User: How can a nanobody grip a site where lysine, arginine and glutamate lie beside a small nonpolar patch? The target is a helix-turn-helix type 11 domain-containing protein from Bacillota.

Target sequence: MQKELLAKHLRRYHHGAENAVISRELEHTFRVSGKELRDQVNALRRAGVPIASDQNGYFYAKTEAEVRLTIQHMRNRISGISAAITGLRHSLAAFDNTQIRLPLEGGDDS

Starting nanobody: QVQLQESGGGLVQAGGSLRLSCAASGSISSNDFMGWYRQAPGKQREFVAISILILELYAGSVKGRFTISRDNAKNTVYLQMNSLEPEDTAVYYCNVFTNSADYWGQGTQVTVSA

Computed backbone of the complex, before any changes:
Amino acid sequence: MQKELLAKHLRRYHHGAENAVISRELEHTFRVSGKELRDQVNALRRAGVPIASDQNGYFYAKTEAEVRLTIQHMRNRISGISAAITGLRHSLAAFDNTQIRLPLEGGDDS
Amino acid sequence: QVQLQESGGGLVQAGGSLRLSCAASGSISSNDFMGWYRQAPGKQREFVAISILILELYAGSVKGRFTISRDNAKNTVYLQMNSLEPEDTAVYYCNVFTNSADYWGQGTQVTVSA
Repeated sequence: MQKELLAKHLRRYHHGAENAVISRELEHTFRVSGKELRDQVNALRRAGVPIASDQNGYFYAKTEAEVRLTIQHMRNRISGISAAITGLRHSLAAFDNTQIRLPLEGGDDS
Repeated sequence: QVQLQESGGGLVQAGGSLRLSCAASGSISSNDFMGWYRQAPGKQREFVAISILILELYAGSVKGRFTISRDNAKNTVYLQMNSLEPEDTAVYYCNVFTNSADYWGQGTQVTVSA
């Protein structure tokens, strides 16, 4: 799939949030996998093309607000992943008891 | 209706430069896509570059060598082609993509000799 064709399609048929399209429909239209579609959307976004998304799917943004909201949703996901990683790092302490002795808490993991 | 008139094609030696122009008549919004495609003999038409407002997309094979620019006051798109190679030999087509239609120019021949 050529990314300029995806951009033209969204601009023609899915301009603005009210015309958002679910990823499954785009996958069928372009005969691509969900991974390939996400990769092409990411490539367009990296090039500065205003491909927005919300709970109703992808669209070509009409407004600055639509782009800003998409950015904020993506930032919220990053924050959630970071918090989960921090929690997993803390959980490593549960595996520090493979030897019967005092933990190295003063100098080991946190 | 939109009509497209291309100019600037020709014969050039490898390493040389050409500048293509495409003037569009009719109603074109600054938000409409204007760009360039090309077709070499025996090959399918391929994407070269497209301008969307202030944004530019390029095919990988021309990135860094070709520059698209657009003059919205004149409804004209340009393709500056530098460091031309024989593989760039093709008919170059102007394209305007609007909400309602695709418009194509007649093409201009670019020939790059070794």

Model: It has to give the charges partners while covering the nonpolar surface. At the start, its CDR3 meets target K8, R11 and R12, its framework meets target E4 and K8, and its CDR2 covers target G48 and V49. Numbering runs sequentially along each chain, with no antibody scheme. All structures and binding outcomes here are computed, not measured.

User: The first step is F97S in CDR3. Does it improve binding?

Model: No, predicted binding declines. F97 rests against target K8 and R12, whereas the serine variant has no reliable modelled placement. Losing the ring's packing may be the cause in this sequence. The starting design remains the baseline.

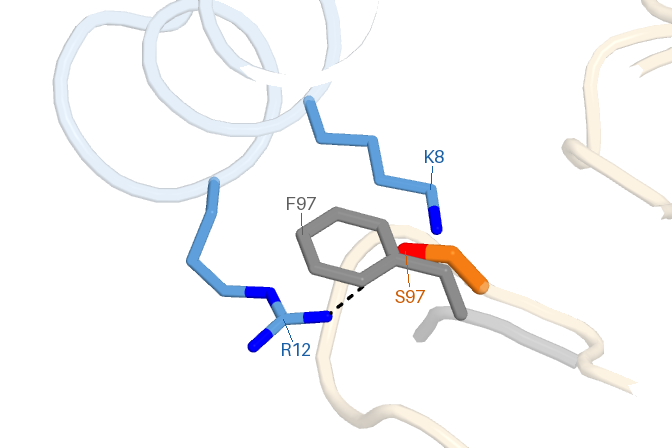
F97S beside target K8 and R12, with the old side chain gray, the new one orange and target residues blue. The close-ups each come from a single predicted structure, whose polar contacts are dashed; the text counts only contacts that most of the models share.

User: True or false: I52L/F97I/S100N would cost some binding.

Model: True, a loss is predicted. In the baseline, I52 in CDR2 grazes target V49 and Y60, and S100 in CDR3 grazes target R12. The variant, which also gives up the F97 ring, cannot be placed with confidence, so no single substitution can be blamed.

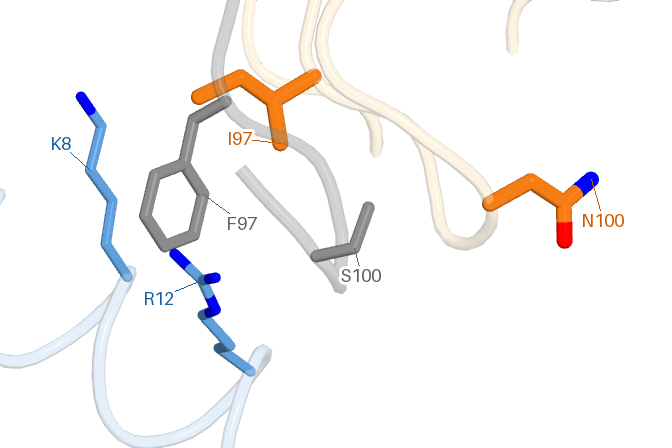
F97I/S100N beside target K8 and R12.

User: Is F97S/N99V beneficial, detrimental or neutral?

Model: Beneficial in the prediction, making it the new baseline. S97 lies against target K8 and hydrogen-bonds to R12. V99 trades a hydrogen bond to target R11 for packing and keeps its backbone bond to R12. Binder D32 gains a salt bridge to target R11, while binder I50 and L55 reach target E4 and A47, respectively. Since F97S alone fares worse, N99V makes the difference, perhaps because valine suits the arginine's hydrocarbon stem.

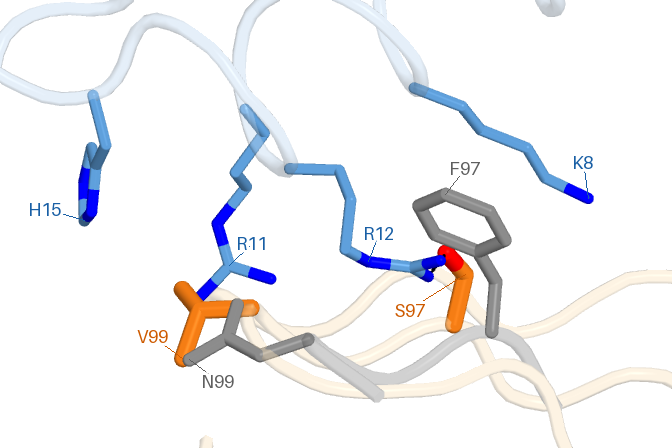
F97S/N99V beside target K8, R11, R12 and H15.

User: With I52E, is binding stronger or weaker?

Model: Much weaker, as modelled. I52 lightly touches target V49 and Y60, and the glutamate variant finds no dependable pose. A charge is probably costly beside that nonpolar patch.

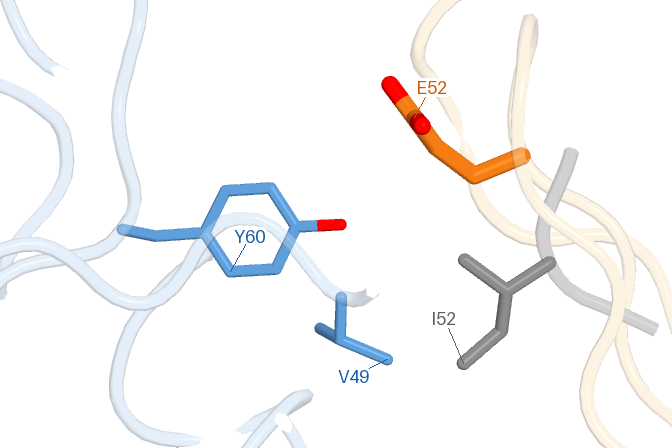
I52E beside target V49 and Y60.

User: Does L55T in CDR2 improve on the baseline?

Model: Yes, predicted binding improves greatly, and T55 is kept. Leucine lies across target A47, G48 and V49. Threonine still touches A47 and adds a hydrogen bond to its backbone, which plausibly anchors CDR2 at the end of that target helix.

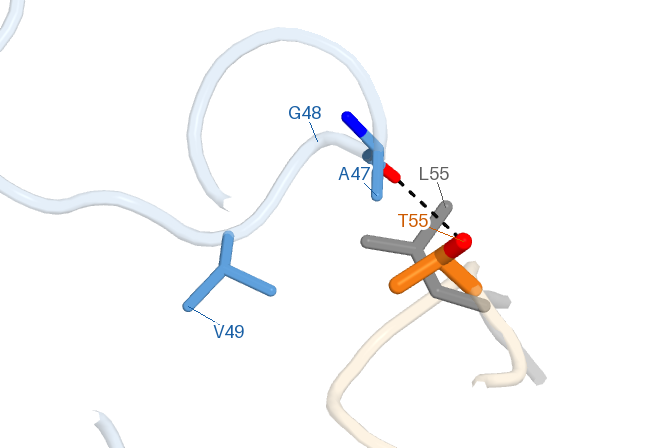
L55T beside target A47, G48 and V49.

User: True or false: L53F in CDR2 would sacrifice binding.

Model: False; it gains predicted binding and joins the baseline. Both side chains sit against target P50. Aromatic rings often pair well with proline, but the unchanged contacts do not establish a cause.

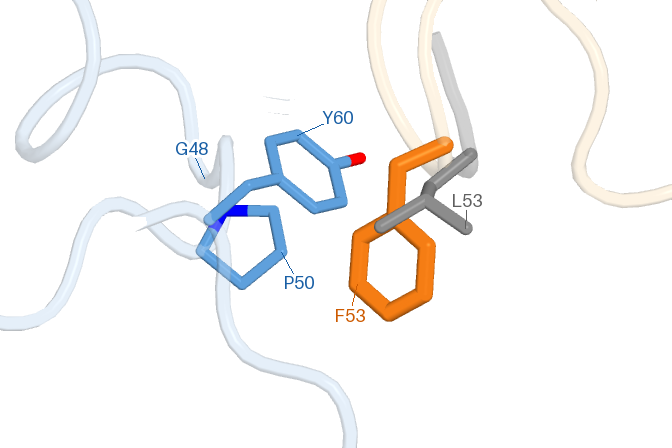
L53F beside target G48, P50 and Y60.

User: Choose a label for N95L/V99S in CDR3: beneficial, detrimental or neutral.

Model: Detrimental, by prediction. N95 hydrogen-bonds to target K8, which leucine only brushes. S99 keeps the backbone bond to target R12 but loses valine's packing against R11. Binder Y37 also loses its bonds to target E4 and K8, and binder I50 leaves E4. Either substitution could be responsible.

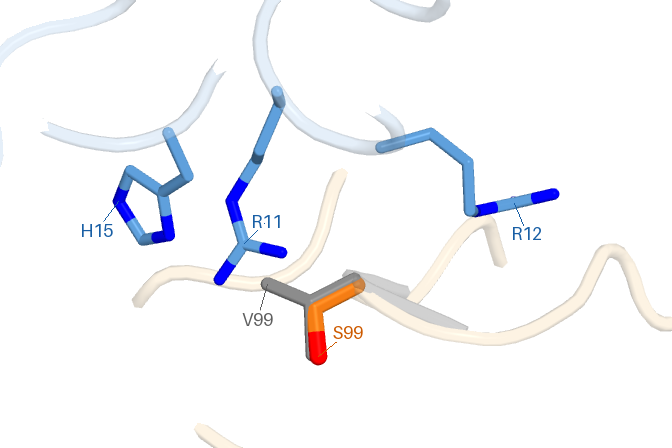
V99S beside target R11, R12 and H15.

User: Is binding stronger or weaker with N31E in CDR1?

Model: Neither; it is computed to be about equal, so the baseline stands. Both residues only skim target R11, and the added charge forms no salt bridge.

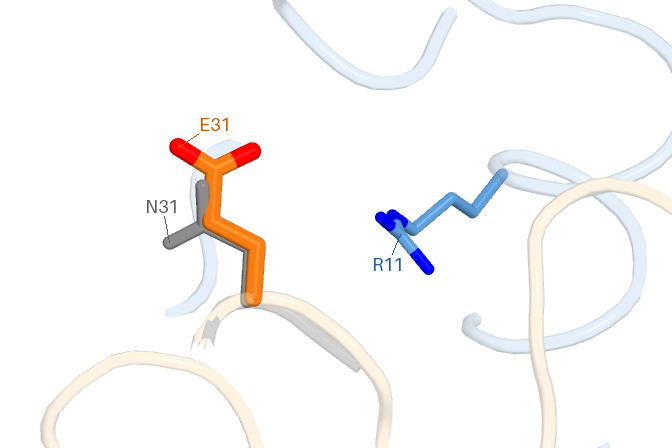
N31E beside target R11.

User: Does N31E/E56L improve binding?

Model: No, predicted binding is on a par, and the pair is not adopted. Position 31 still skims target R11, and position 56 in CDR2 has no lasting target contact either way. Binder I52 gains contact with target E4 as binder L57 loses it.

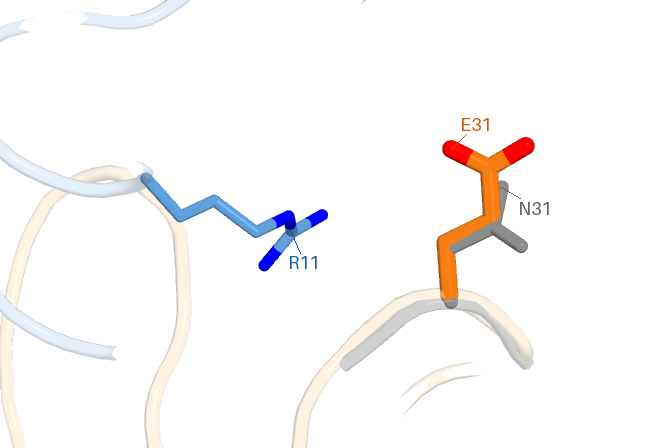
N31E near target R11.

User: True or false: F33W/I54R/T98S would cost binding.

Model: True, and the predicted loss is large. W33 in CDR1 covers target A7, K8, R11 and Y60 as F33 does, and S98 retains the backbone bond to target R12. R54 drops a faint contact with target G48. Elsewhere, binder D32 loses its salt bridge to target R11, and binder F53 and S97 stop packing against target P50 and K8. The interface seems to shift, though no one substitution is isolated as the cause.

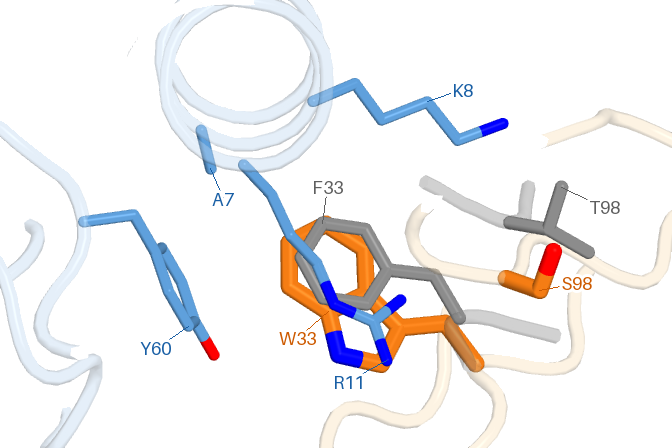
F33W/T98S beside target A7, K8, R11 and Y60.

User: Is N31E/F53V/E56L beneficial, detrimental or neutral?

Model: Beneficial, as computed, and all three carry forward. E31 and L56 still hardly engage the target, and that pair alone is neutral, which points to F53V. Valine gives up target P50 and just brushes Y60, while binder T55 gains target V49 and binder L57 leaves target E4. A smaller residue may let CDR2 settle differently, but size alone cannot explain it, since phenylalanine outranks leucine here.

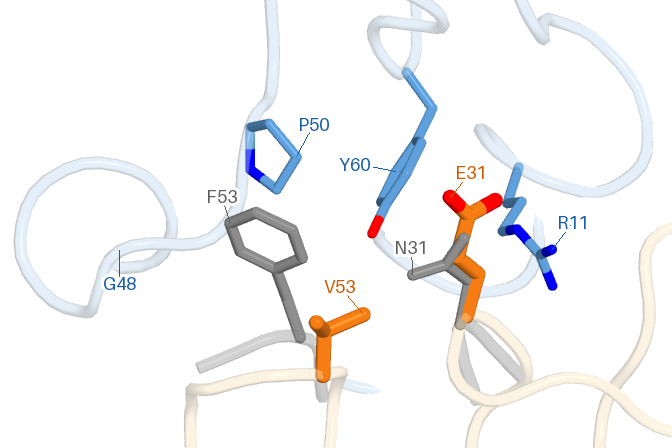
N31E/F53V beside target R11, G48, P50 and Y60.

User: Pick the word for D32Q in CDR1: stronger or weaker?

Model: Weaker, in the prediction. The salt bridge from D32 to target R11 dwindles to a glancing touch. Binder E31 gains a backbone bond to that arginine, apparently too little to replace the charge pair.

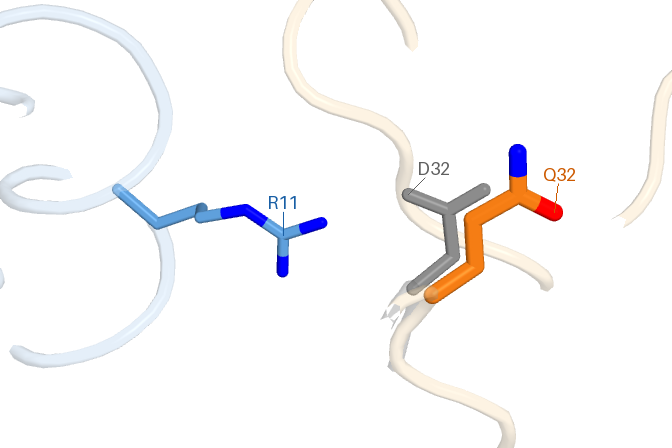
D32Q beside target R11.

User: Does I52W/S100I improve on the baseline?

Model: No, predicted binding falls sharply. I52 now nestles against target V49, and S100 grazes target R12, but the variant has no trustworthy pose. Tryptophan may crowd the patch, although its effect cannot be separated from that of S100I.

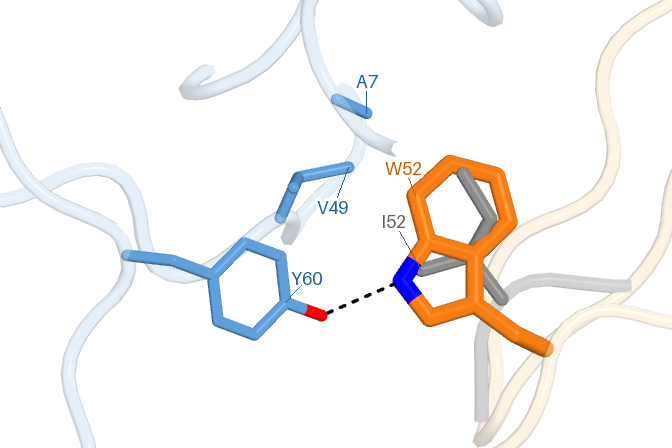
I52W beside target A7, V49 and Y60.

User: True or false: the reversion S97F would cost binding.

Model: True, a large loss is predicted. The ring spreads over target K8, R11 and R12, but serine's hydrogen bond to R12 disappears, as do the salt bridges from binder D32 to target R11 and binder D102 to target K8. Phenylalanine is preferred in the starting sequence, so context evidently matters: here it may obstruct charge pairs that the start lacks.

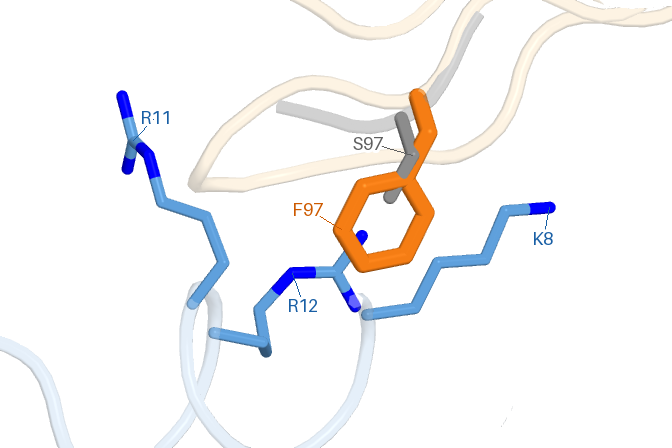
S97F beside target K8, R11 and R12.

User: Which label fits S100Y/D102Y in CDR3: beneficial, detrimental or neutral?

Model: Strongly detrimental, as modelled. S100 hardly reaches target R12, whereas D102 forms salt bridges with both K8 and R12. Removing that acid is a likely cause, but this is a double substitution with no reliable pose.

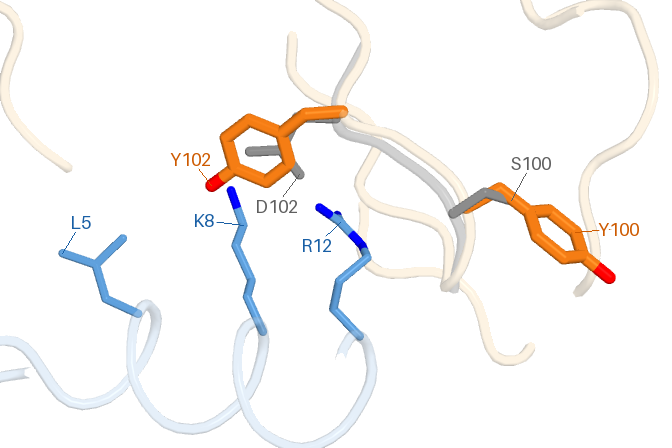
S100Y/D102Y laid onto the earlier design's pose, beside target L5, K8 and R12.

User: Is binding stronger or weaker with L57F/T98Q?

Model: Predicted to be far weaker. L57 in CDR2 only brushes target L44 and A47, while F57 presses against both, plus K3 and V49. Q98 keeps the backbone bond to target R12, and the binder gains contacts with target R11 and H15. However, hydrogen bonds from binder Y37 to target E4 and binder S97 to target R12 vanish, and binder T55 leaves target V49. The added contacts seem not to repay those losses.

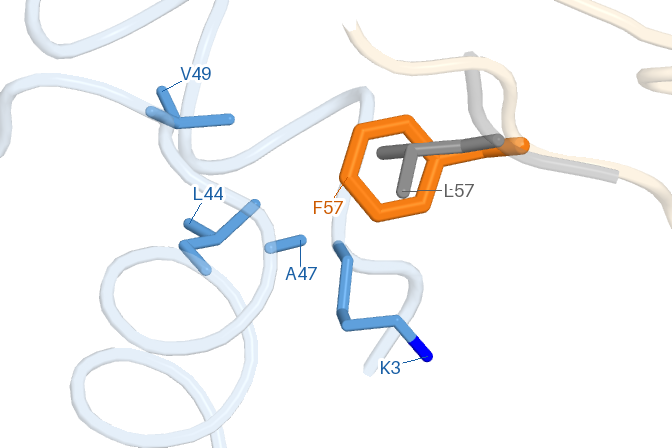
L57F beside target K3, L44, A47 and V49.

User: Does E31N/S97N improve binding?

Model: No, computed binding declines. N31 turns a faint contact with target R11 into a backbone bond. N97 still meets target K8 but lacks serine's bond to R12, and binder D102 loses its salt bridge to that arginine. With N31E neutral earlier, S97N is the likelier cause.

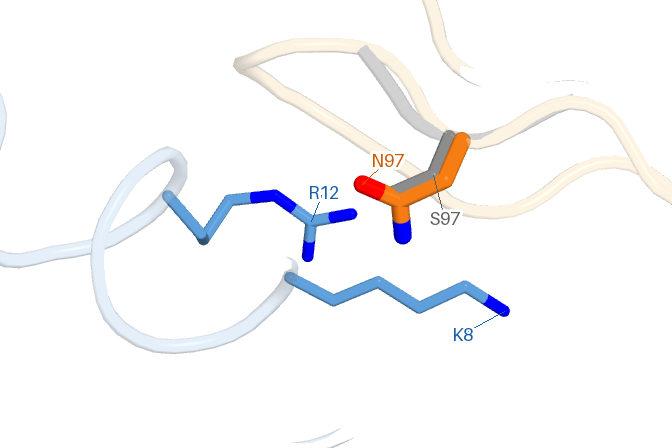
S97N beside target K8 and R12.

User: True or false: I50N in CDR2 would cost binding.

Model: True, predicted binding drops steeply. I50 rests against target E4, and the asparagine variant has no convincing placement. Even next to a charged residue, nonpolar packing appears to matter.

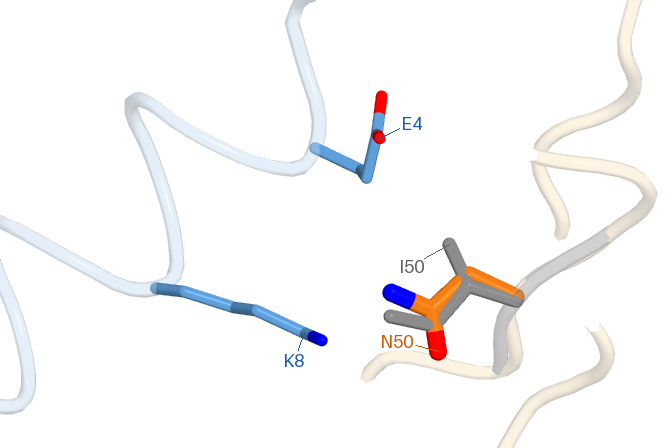
I50N laid onto the earlier design's pose, beside target E4 and K8.

User: Which design is best overall?

Model: The one carrying N31E/L53V/L55T/E56L/F97S/N99V. It is predicted to bind far better than the start, with a confidently modelled interface.

Its sequence: QVQLQESGGGLVQAGGSLRLSCAASGSISSEDFMGWYRQAPGKQREFVAISIVITLLYAGSVKGRFTISRDNAKNTVYLQMNSLEPEDTAVYYCNVSTVSADYWGQGTQVTVSA

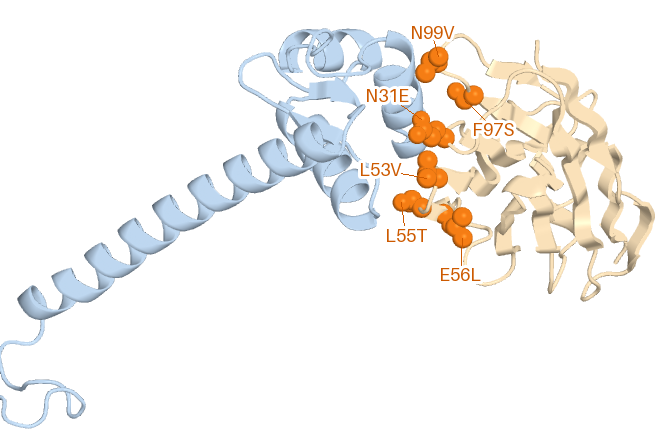
The whole final complex, with the target pale blue, the binder pale orange and side chains that differ from the start as orange spheres.

User: What does this target want from a binder?

Model: The predictions favor acids placed where they can pair: binder D32 with target R11, and binder D102 with target K8 and R12. Around them, they favor hydrogen bonds from binder Y37 to target E4 and K8, from binder N95 to K8, and from the CDR3 backbone to target R12. Small, polar S97 is favored when the binder also carries nonpolar V99.

For packing, the favored design sets aromatic F33 across target A7, K8, R11 and Y60, binder F47 and I50 against target E4, and binder I52 against target V49. In CDR2 it also carries V53 and a threonine at 55 that bonds to the backbone of target A47.

The predictions argue against neutralizing binder D32, putting polar or charged residues at binder 50 or 52, or enlarging 97 once the salt bridges are in place. Variants with new aromatics at binder 33, 52, 57, 100 or 102 also fare poorly, though each includes other substitutions. Preserving the hydrogen bonds and charge pairs appears to count for more than adding contact.